The target is SAMEA4384403_01712, a UPF0358 protein from Mammaliicoccus, and the sequence used may cover just one domain.

Target sequence: MHYDAEICQKAYDQLYNDSEKILQLIKVQMDNLTMPQCPLYEEVLDTQMFGLQKEVDFAVQIGLVDREKGQTLMASLEKELSKLHDAFTNA

Starting binder, an 84-residue miniprotein: RRRRRFLRAARFLRSLLELLSEAGEPIDRYDVNVRDEDGDVVVRVLVFIDPNGDPQVFVIDSPDATPEQIAEARRRAEEILRRR

In silico complex, binder last:
């Protein structure tokens, strides 16, 4: 049995929306590198990335989301996180 | 190390499971938690039957989980599947 295409699209959209929320957290940190930082920002981002990775893994395992689409979504977000880490290292 | 990871993963997973339920495709599942000596969850496992009728196990582990704790979680999950 396959899930209906509409259900699969809704599932992907939810993953994407969740990833966009994390991306906004990353962008806020990038925009505030020279201002006082919340000391827990790394923990917050780490927790969000972990949660999203598990959500994507589950969606792929049950057949809602194609593995390649899940990998692309996570790779895109990891790339942005890497830029943030590089910016902190060079500050 | 923080149980916040499990809570966040649980929130994301619950959101996805609710989407499926609302669409008429609920997944029956059992949760298994393995705890350390302090009572903190270090491995969580979802045991379920997938849409093809196949038994499945999905593992959420912390970086602090030992291989023995992960193995225990998998063993308990397999025990649940044998009871079907």
């Amino acid at each position: 049995m396959h899930y209906d295409a509409e259900i699969c699209q809704k599932a992907y959209d939810q993953l994407y929306n969740d990833s966009e929320k994390i991306l906004q957290l990353i962008k806020v940190q990038m925009d505030n590198l020279t201002m006082p930082q919340c000391p827990l920002y790394e923990e917050v981002l780490d927790t969000q990335m972990f949660g999203l990775q598990k959500e994507v893994d589950f969606a792929v395992q049950i057949g809602l989301v194609d593995r390649e689409k899940g990998q692309t979504l996570m790779a895109s977000l990891e790339k942005e996180l890497s830029k943030l880490h590089d910016a902190f290292t060079n500050a | 190390r923080r149980r916040r990871r499990f809570l966040r993963a649980a929130r994301f997973l619950r959101s996805l499971l609710e989407l499926l339920s609302e669409a008429g495709e609920p997944i029956d599942r059992y949760d298994v938690n393995v705890r350390d000596e302090d009572g903190d969850v270090v491995v969580r496992v979802l045991v379920f039957i997938d849409p093809n009728g196949d038994p499945q196990v999905f593992v959420i582990d912390s970086p602090d989980a030992t291989p023995e704790q992960i193995a225990e979680a998998r063993r308990r999950a397999e025990e649940i599947l044998r009871r079907r």

The site is mostly helical, drawing on the target's Ile7 to Lys21 and Glu43 to Ile62, with loop residues Met1 to Tyr3 and Leu64. Every structure and every gain, loss or tie below is a computational estimate, not a measurement. Each round makes substitutions in the binder and compares the result with the baseline, the best design so far.

## Round 1

What do Arg2Tyr, Leu17Phe and Phe58Asn do together?

Prediction: They are expected to hurt badly. The binder's strand residue Phe58 lies against the target's Lys54, Asp57 and Phe58, whereas the small, polar asparagine only grazes the surface. In the binder's first helix, Tyr2 gives up a salt bridge to the target's Glu43, while Phe17 still meets the target's Phe58. Lost aromatic packing is a plausible cause, though not isolated.

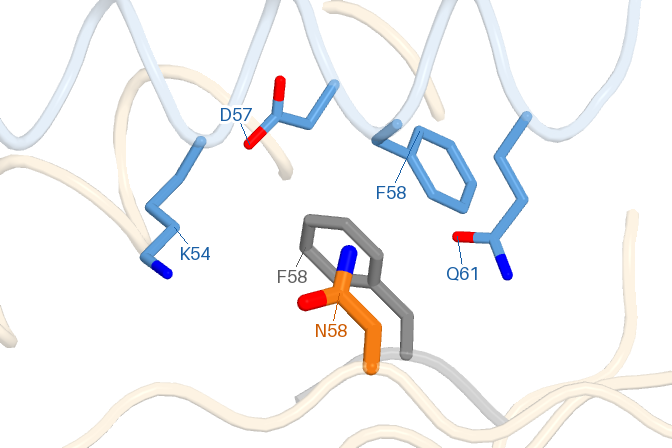
Phe58Asn beside the target's Lys54, Asp57, Phe58 and Gln61, with the old side chain gray, the new one orange and target residues blue. These views use one predicted model apiece and draw its polar contacts as dashes; some don't hold up in repeat predictions, and the text doesn't count them.

## Round 2

How does Phe12Leu fare?

Prediction: It outperforms in silico and becomes the baseline. This helix position keeps its contacts with the target's Gly51 and Glu55 but releases Asp18 and Leu52. Leucine may fit more comfortably over the glycine than a bulky ring, although the contacts alone do not explain the gain.

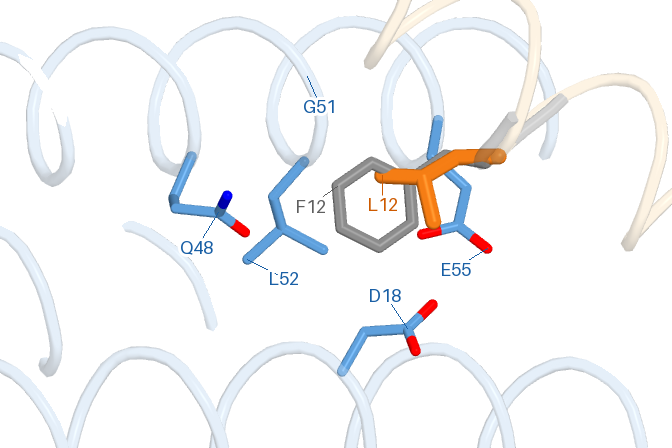
Phe12Leu with the target's Asp18, Gly51, Leu52 and Glu55.

## Round 3

What follows from Arg8Ser, Leu12Phe and Leu17Ala?

Prediction: The trio is computed to be highly unfavorable, and the binder cannot be placed reliably. Serine is probably too short to replace Arg8 against the target's Thr47 and Gln48. Alanine trims the side chain touching the target's Phe58, and Leu12Phe undoes the earlier gain. Their shares cannot be separated.

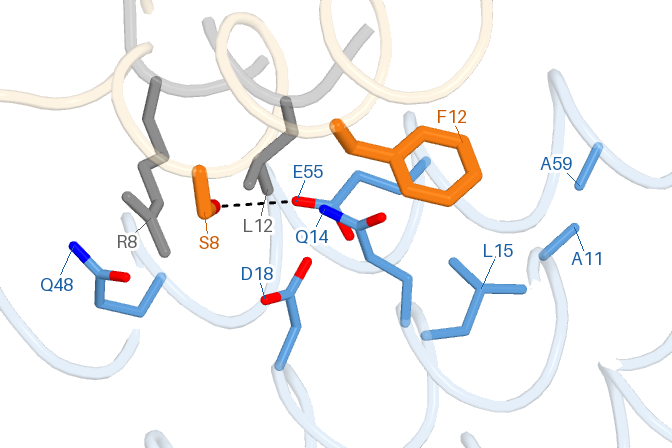
Leu12Phe and Arg8Ser with target residues including Asp18, Gln48 and Glu55.

## Round 4

What happens with Arg5Lys, Leu12Thr and Asn52Tyr?

Prediction: The set is predicted to be very harmful, leaving no dependable model of the complex. In the baseline, the binder's Arg5 rests on the target's Thr47 and Phe50, and its loop residue Asn52 brushes the target's Met1. Threonine offers less nonpolar surface than leucine to the target's Gly51, one possible cause among several.

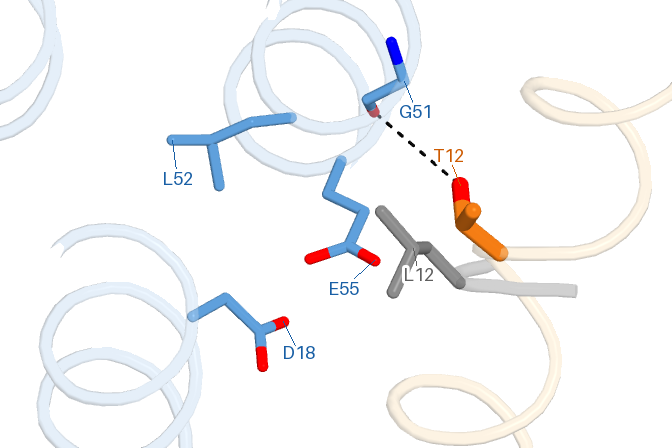
Leu12Thr with the target's Asp18, Gly51, Leu52 and Glu55.

## Round 5

Does Arg2Val alone matter?

Prediction: It is predicted to be neutral, so the baseline stands. In this background neither arginine nor valine holds a lasting contact with the target. The position appears tolerant, making it a less likely culprit in round 1.

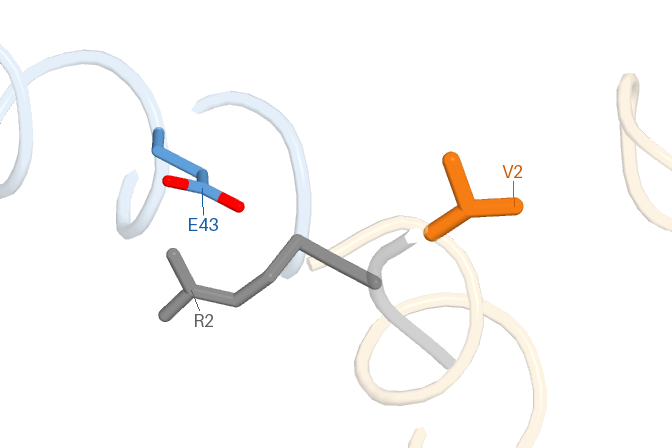
Arg2Val near the target's Glu43.

## Round 6

What about Ser15Arg with Asp54Glu?

Prediction: The pair is predicted to be harmless but no improvement, and is not kept. The binder's Ser15 hydrogen-bonds to the target's Gln14, whereas arginine lies along that residue and forms a salt bridge with the target's Asp18. The binder's strand position 54 makes no stable contact either way. A new salt bridge does not guarantee a gain.

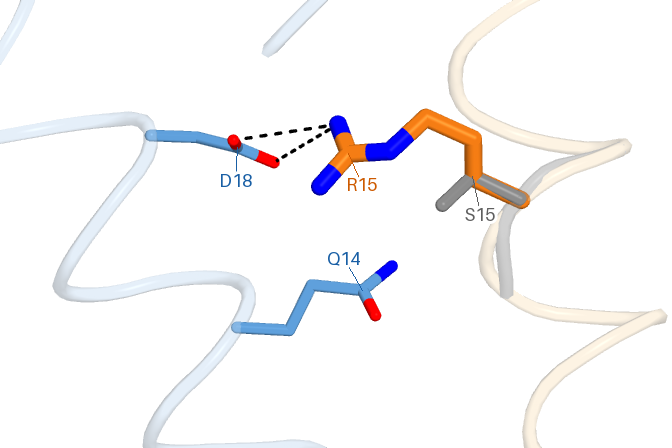
Ser15Arg with the target's Gln14 and Asp18.

## Round 7

How do Leu12Ile and Ser15Val compare with the baseline?

Prediction: They underperform severely in silico. The binder's Ile12 still meets the target's Gly51 and Glu55, but Val15 replaces the hydrogen bond to the target's Gln14 with simple packing. The binder's Leu13 also slips off the target's Lys54 and Glu55. Both new side chains branch near the backbone, which may disturb how this stretch of helix sits.

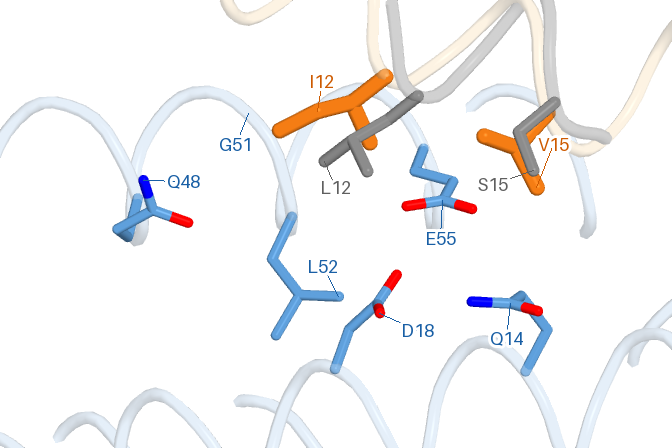
Leu12Ile and Ser15Val with the target's Gln14, Asp18, Gly51 and Glu55.

## Round 8

What is the effect of Leu16Gly and Asp61Glu?

Prediction: A strongly deleterious effect is predicted, with no trustworthy placement. The binder's Leu16 sits among the target's nonpolar Ala11, Ala59 and Leu64. Glycine would empty that space and tends to destabilize helices. It seems a likelier cause than lengthening the binder's Asp61, which only skims the target's Phe50 and Lys54.

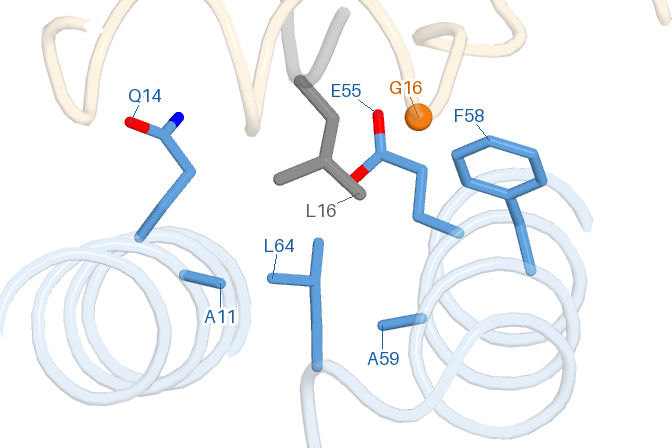
Leu16Gly with target residues including Ala11, Ala59 and Leu64.

## Round 9

What does Leu17Ala do on its own?

Prediction: It is expected to hurt greatly, and the binding arrangement becomes uncertain. The binder's Leu17 touches the target's Phe58, and alanine presumably cannot cover that ring or support the surrounding binder structure. This substitution could suffice to explain round 3.

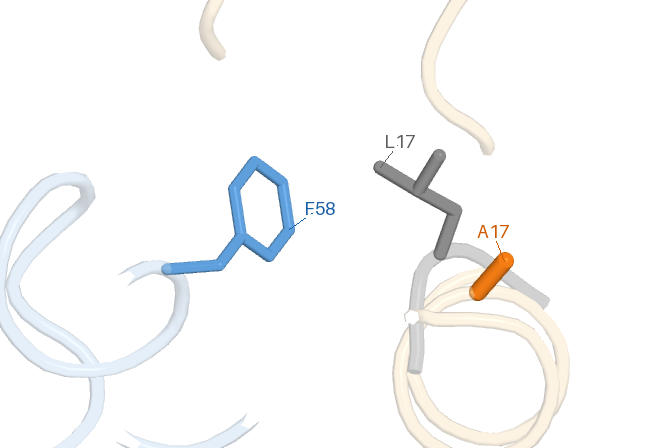
Leu17Ala beside the target's Phe58.

## Round 10

What comes of Ala9Glu, Leu19Phe and Asp61Asn?

Prediction: The combination is computed to be very unfavorable, with no convincing complex. Glutamate adds bulk and charge where the binder's Ala9 nestles against the target's Phe50 and Lys54. Phenylalanine enlarges the side chain facing the target's Lys10 and Gln14, and asparagine removes a negative charge near the target's Lys54. Any of these could contribute.

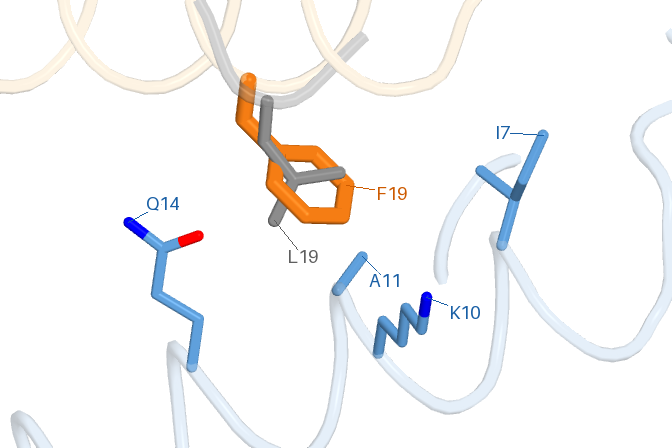
Leu19Phe with the target's Ile7, Lys10, Ala11 and Gln14.

## Round 11

How does the binder respond to Leu20Phe, Ala23Phe and Pro51Leu?

Prediction: It underperforms by a wide margin in silico. The binder's Phe20 trades the target's Tyr3 for Ile7 and Ile62 while keeping Leu64. Its Phe23 spreads from the target's Ile7 onto Glu6 and Lys10, and its Leu51 stays on the target's Tyr3. Meanwhile, the binder's Gln56 loses its hydrogen bond to the target's Gln61. The added rings may crowd the end of the helix.

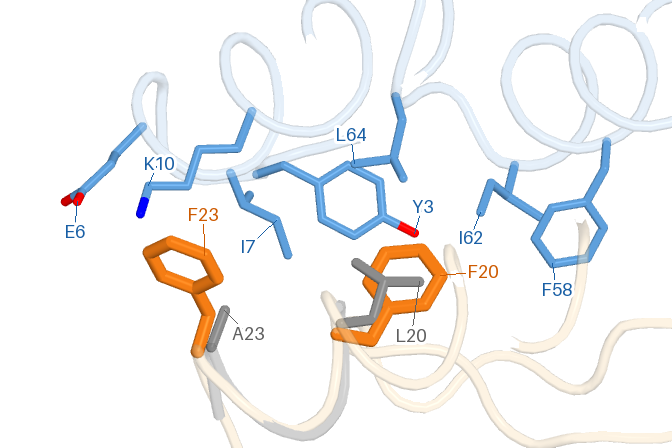
Leu20Phe and Ala23Phe with the target's Tyr3, Glu6, Ile7, Lys10, Ile62 and Leu64.

## Round 12

What do Ser15Arg and Pro51Lys produce?

Prediction: The pair is predicted to be beneficial and becomes the baseline. The binder's Arg15 again bridges to the target's Asp18. In the binder's loop, Pro51 touches only the target's Tyr3, but the longer, flexible lysine also reaches Met1 and His2. Since Ser15Arg brought no gain in round 6, Lys51 probably matters, alone or in combination.

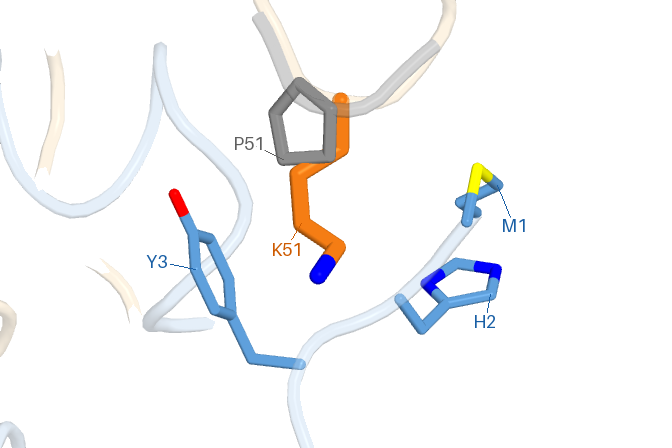
Pro51Lys with the target's Met1, His2 and Tyr3.

## Round 13

Where do Arg1Lys, Arg4Leu and Leu16His lead?

Prediction: They are expected to hurt substantially. The binder's positions 1 and 4 make only glancing contacts before and after. Its Leu16 now lies against the target's Glu55 and Ala59, and histidine additionally reaches Ala11, Leu15, Phe58 and Leu64. Burying a polar ring among these largely nonpolar neighbors may cost more than the added contacts return.

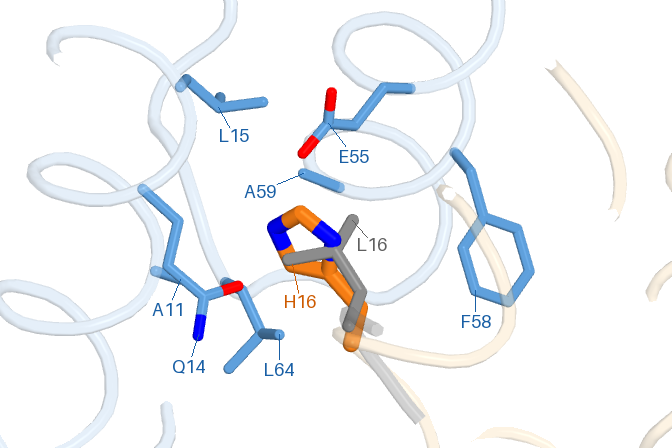
Leu16His with the target's Ala11, Leu15, Glu55, Phe58, Ala59 and Leu64.

## Round 14

What results from Ile49Val and Gln56Val?

Prediction: These strand substitutions are predicted to be markedly deleterious. The binder's position 49 has no regular target partner with either residue. Its Val56 touches the target's Ile62 but cannot reproduce glutamine's hydrogen bond to the target's Gln61, which may explain the drop. The binder's Lys51 also leaves the target's Tyr3.

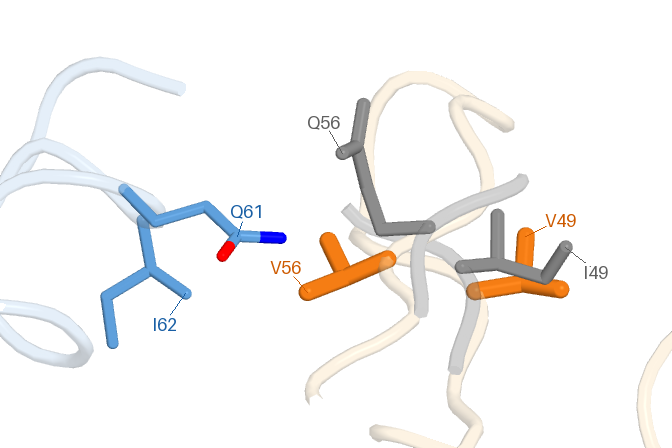
Gln56Val and Ile49Val with the target's Gln61 and Ile62.

## Round 15

How does Leu17Ala fare alongside Gln56Glu?

Prediction: The pair is computed to be strongly unfavorable, with no reliable docking. Glutamate replaces the amide that bonds to the target's Gln61 with a charged group. However, shortening the binder's Leu17 against the target's Phe58 was already damaging alone, so little can be inferred about glutamate.

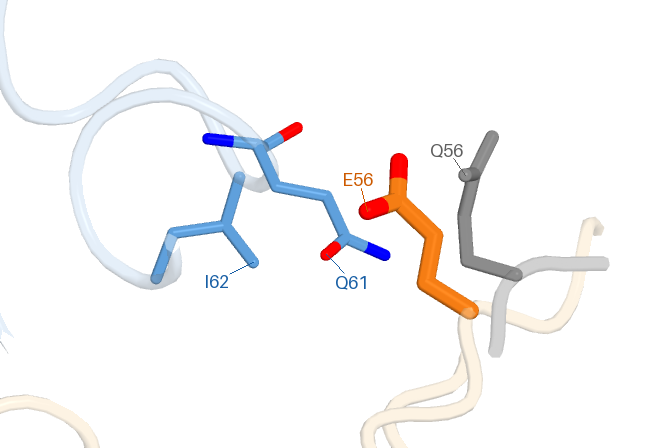
Gln56Glu with the target's Gln61 and Ile62.

## Round 16

What happens when Ile49Val accompanies Asp54Glu?

Prediction: The effect is predicted to be neutral, and neither is adopted here. Neither binder position consistently touches the target, before or after. This tolerance points to Gln56Val as the likely problem in round 14.

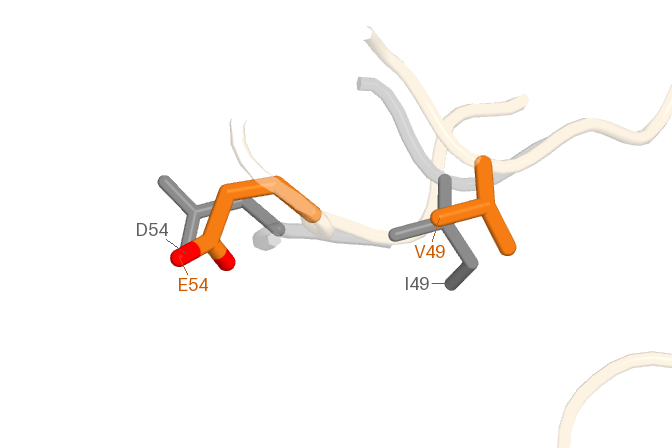
Ile49Val and Asp54Glu, with no target residue close enough to draw.

## Round 17

What does Ala23Asp do?

Prediction: It is predicted to be very harmful. The binder's Ala23 touches the target's Ile7, and aspartate loses that contact. The binder's neighboring Glu25 and Ile27 also leave the target's Tyr3 and Ile62, respectively. A charged group probably sits poorly against isoleucine and displaces this end of the helix.

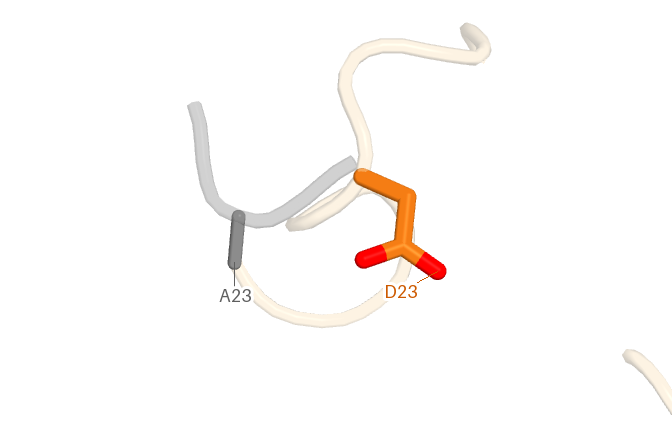
Ala23Asp, with the old binder laid onto the new pose and no target residue close enough to draw.

## Round 18

What is the outcome of Leu13Ile, Ile49Val and Asp54Glu?

Prediction: They are expected to help, and all three enter the baseline. The latter two were neutral in round 16 and still lack firm target contacts, which points to Leu13Ile. Isoleucine meets the same target residues as leucine, Lys54 and Phe58, while the binder's Arg8 gains contact with the target's Gly51. A subtle improvement in how the helix sits may be responsible.

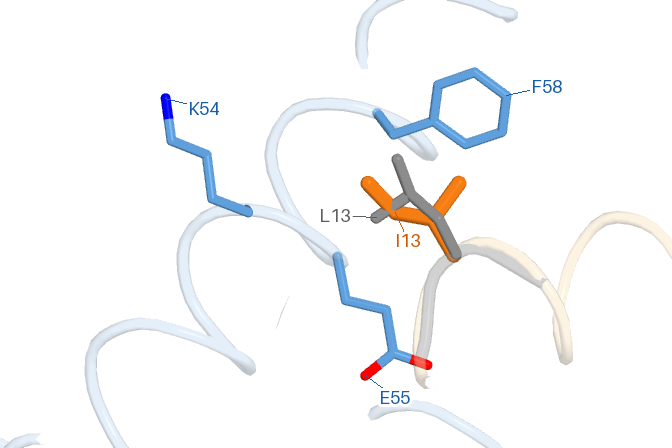
Leu13Ile with the target's Lys54, Glu55 and Phe58.

## Round 19

What follows from Ala23Asp, Asp40Glu and Gln56Val?

Prediction: The design underperforms heavily in silico and is set aside. The binder's Asp23 again loses the target's Ile7, and its Val56 exchanges the hydrogen bond to the target's Gln61 for contact with the target's Phe58. The binder's loop position 40 stays unengaged. Earlier rounds make the changes at 23 and 56 the likely causes.

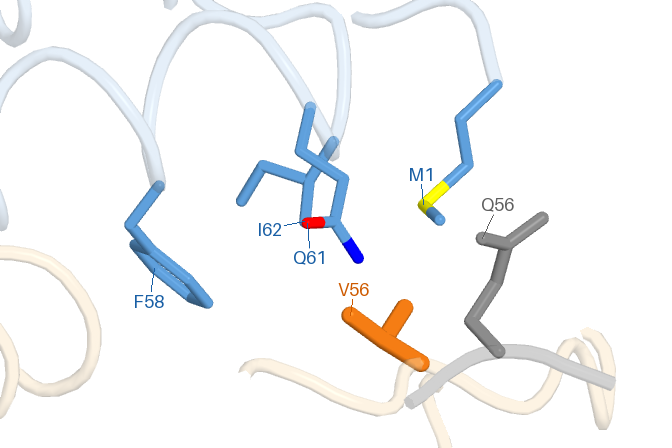
Gln56Val with the target's Met1, Phe58, Gln61 and Ile62.

## The resulting design

The best design comes from round 18 and carries Phe12Leu, Leu13Ile, Ser15Arg, Ile49Val, Pro51Lys and Asp54Glu. It far outperforms the starting binder in silico, and its interface is modelled with confidence.

Final sequence: RRRRRFLRAARLIRRLLELLSEAGEPIDRYDVNVRDEDGDVVVRVLVFVDKNGEPQVFVIDSPDATPEQIAEARRRAEEILRRR

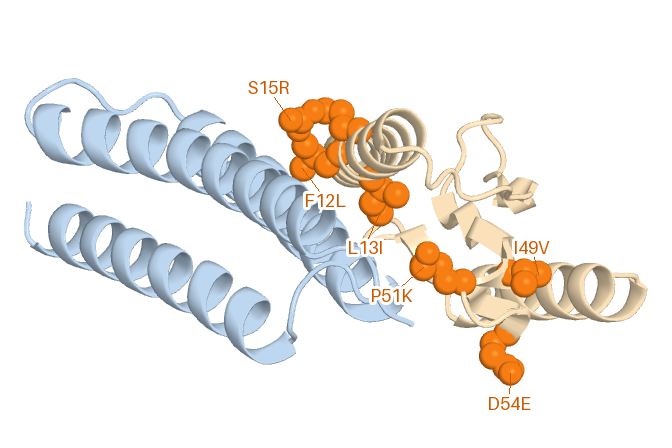
The whole final complex, with the target pale blue, the binder pale orange and side chains that differ from the start as orange spheres.

## What the predictions favor

The predictions favor a binder helix with fitted aliphatic side chains: Leu12 over the target's Gly51, Ile13 and Leu17 against its Phe58, and Leu16 by its Ala59. Small alanines appear suited to binder positions 9 and 23, which face the target's Phe50 and Ile7. From the strands, the binder's Leu46, Phe48 and Phe58 also gather around the target's Phe58.

Polar contacts complete the modelled interface. Glutamine is favored at binder position 56 to hydrogen-bond with the target's Gln61, and lysine appears to suit position 51 by the target's N-terminus. The binder's Arg5, Arg15 and Asp61 pair with the target's Asp46, Asp18 and Lys54, though none is shown to help on its own. Binder positions 2, 49 and 54 tolerate the substitutions that gave neutral results.

The clearest substitutions to avoid are Leu17Ala and Ala23Asp, followed by Gln56Val. Combined substitutions also caution against glycine or histidine at binder position 16, asparagine at 58, and paired aromatic rings at 20 and 23. Throughout, the predictions appear to reward matching shape and polarity more than simply adding contacts.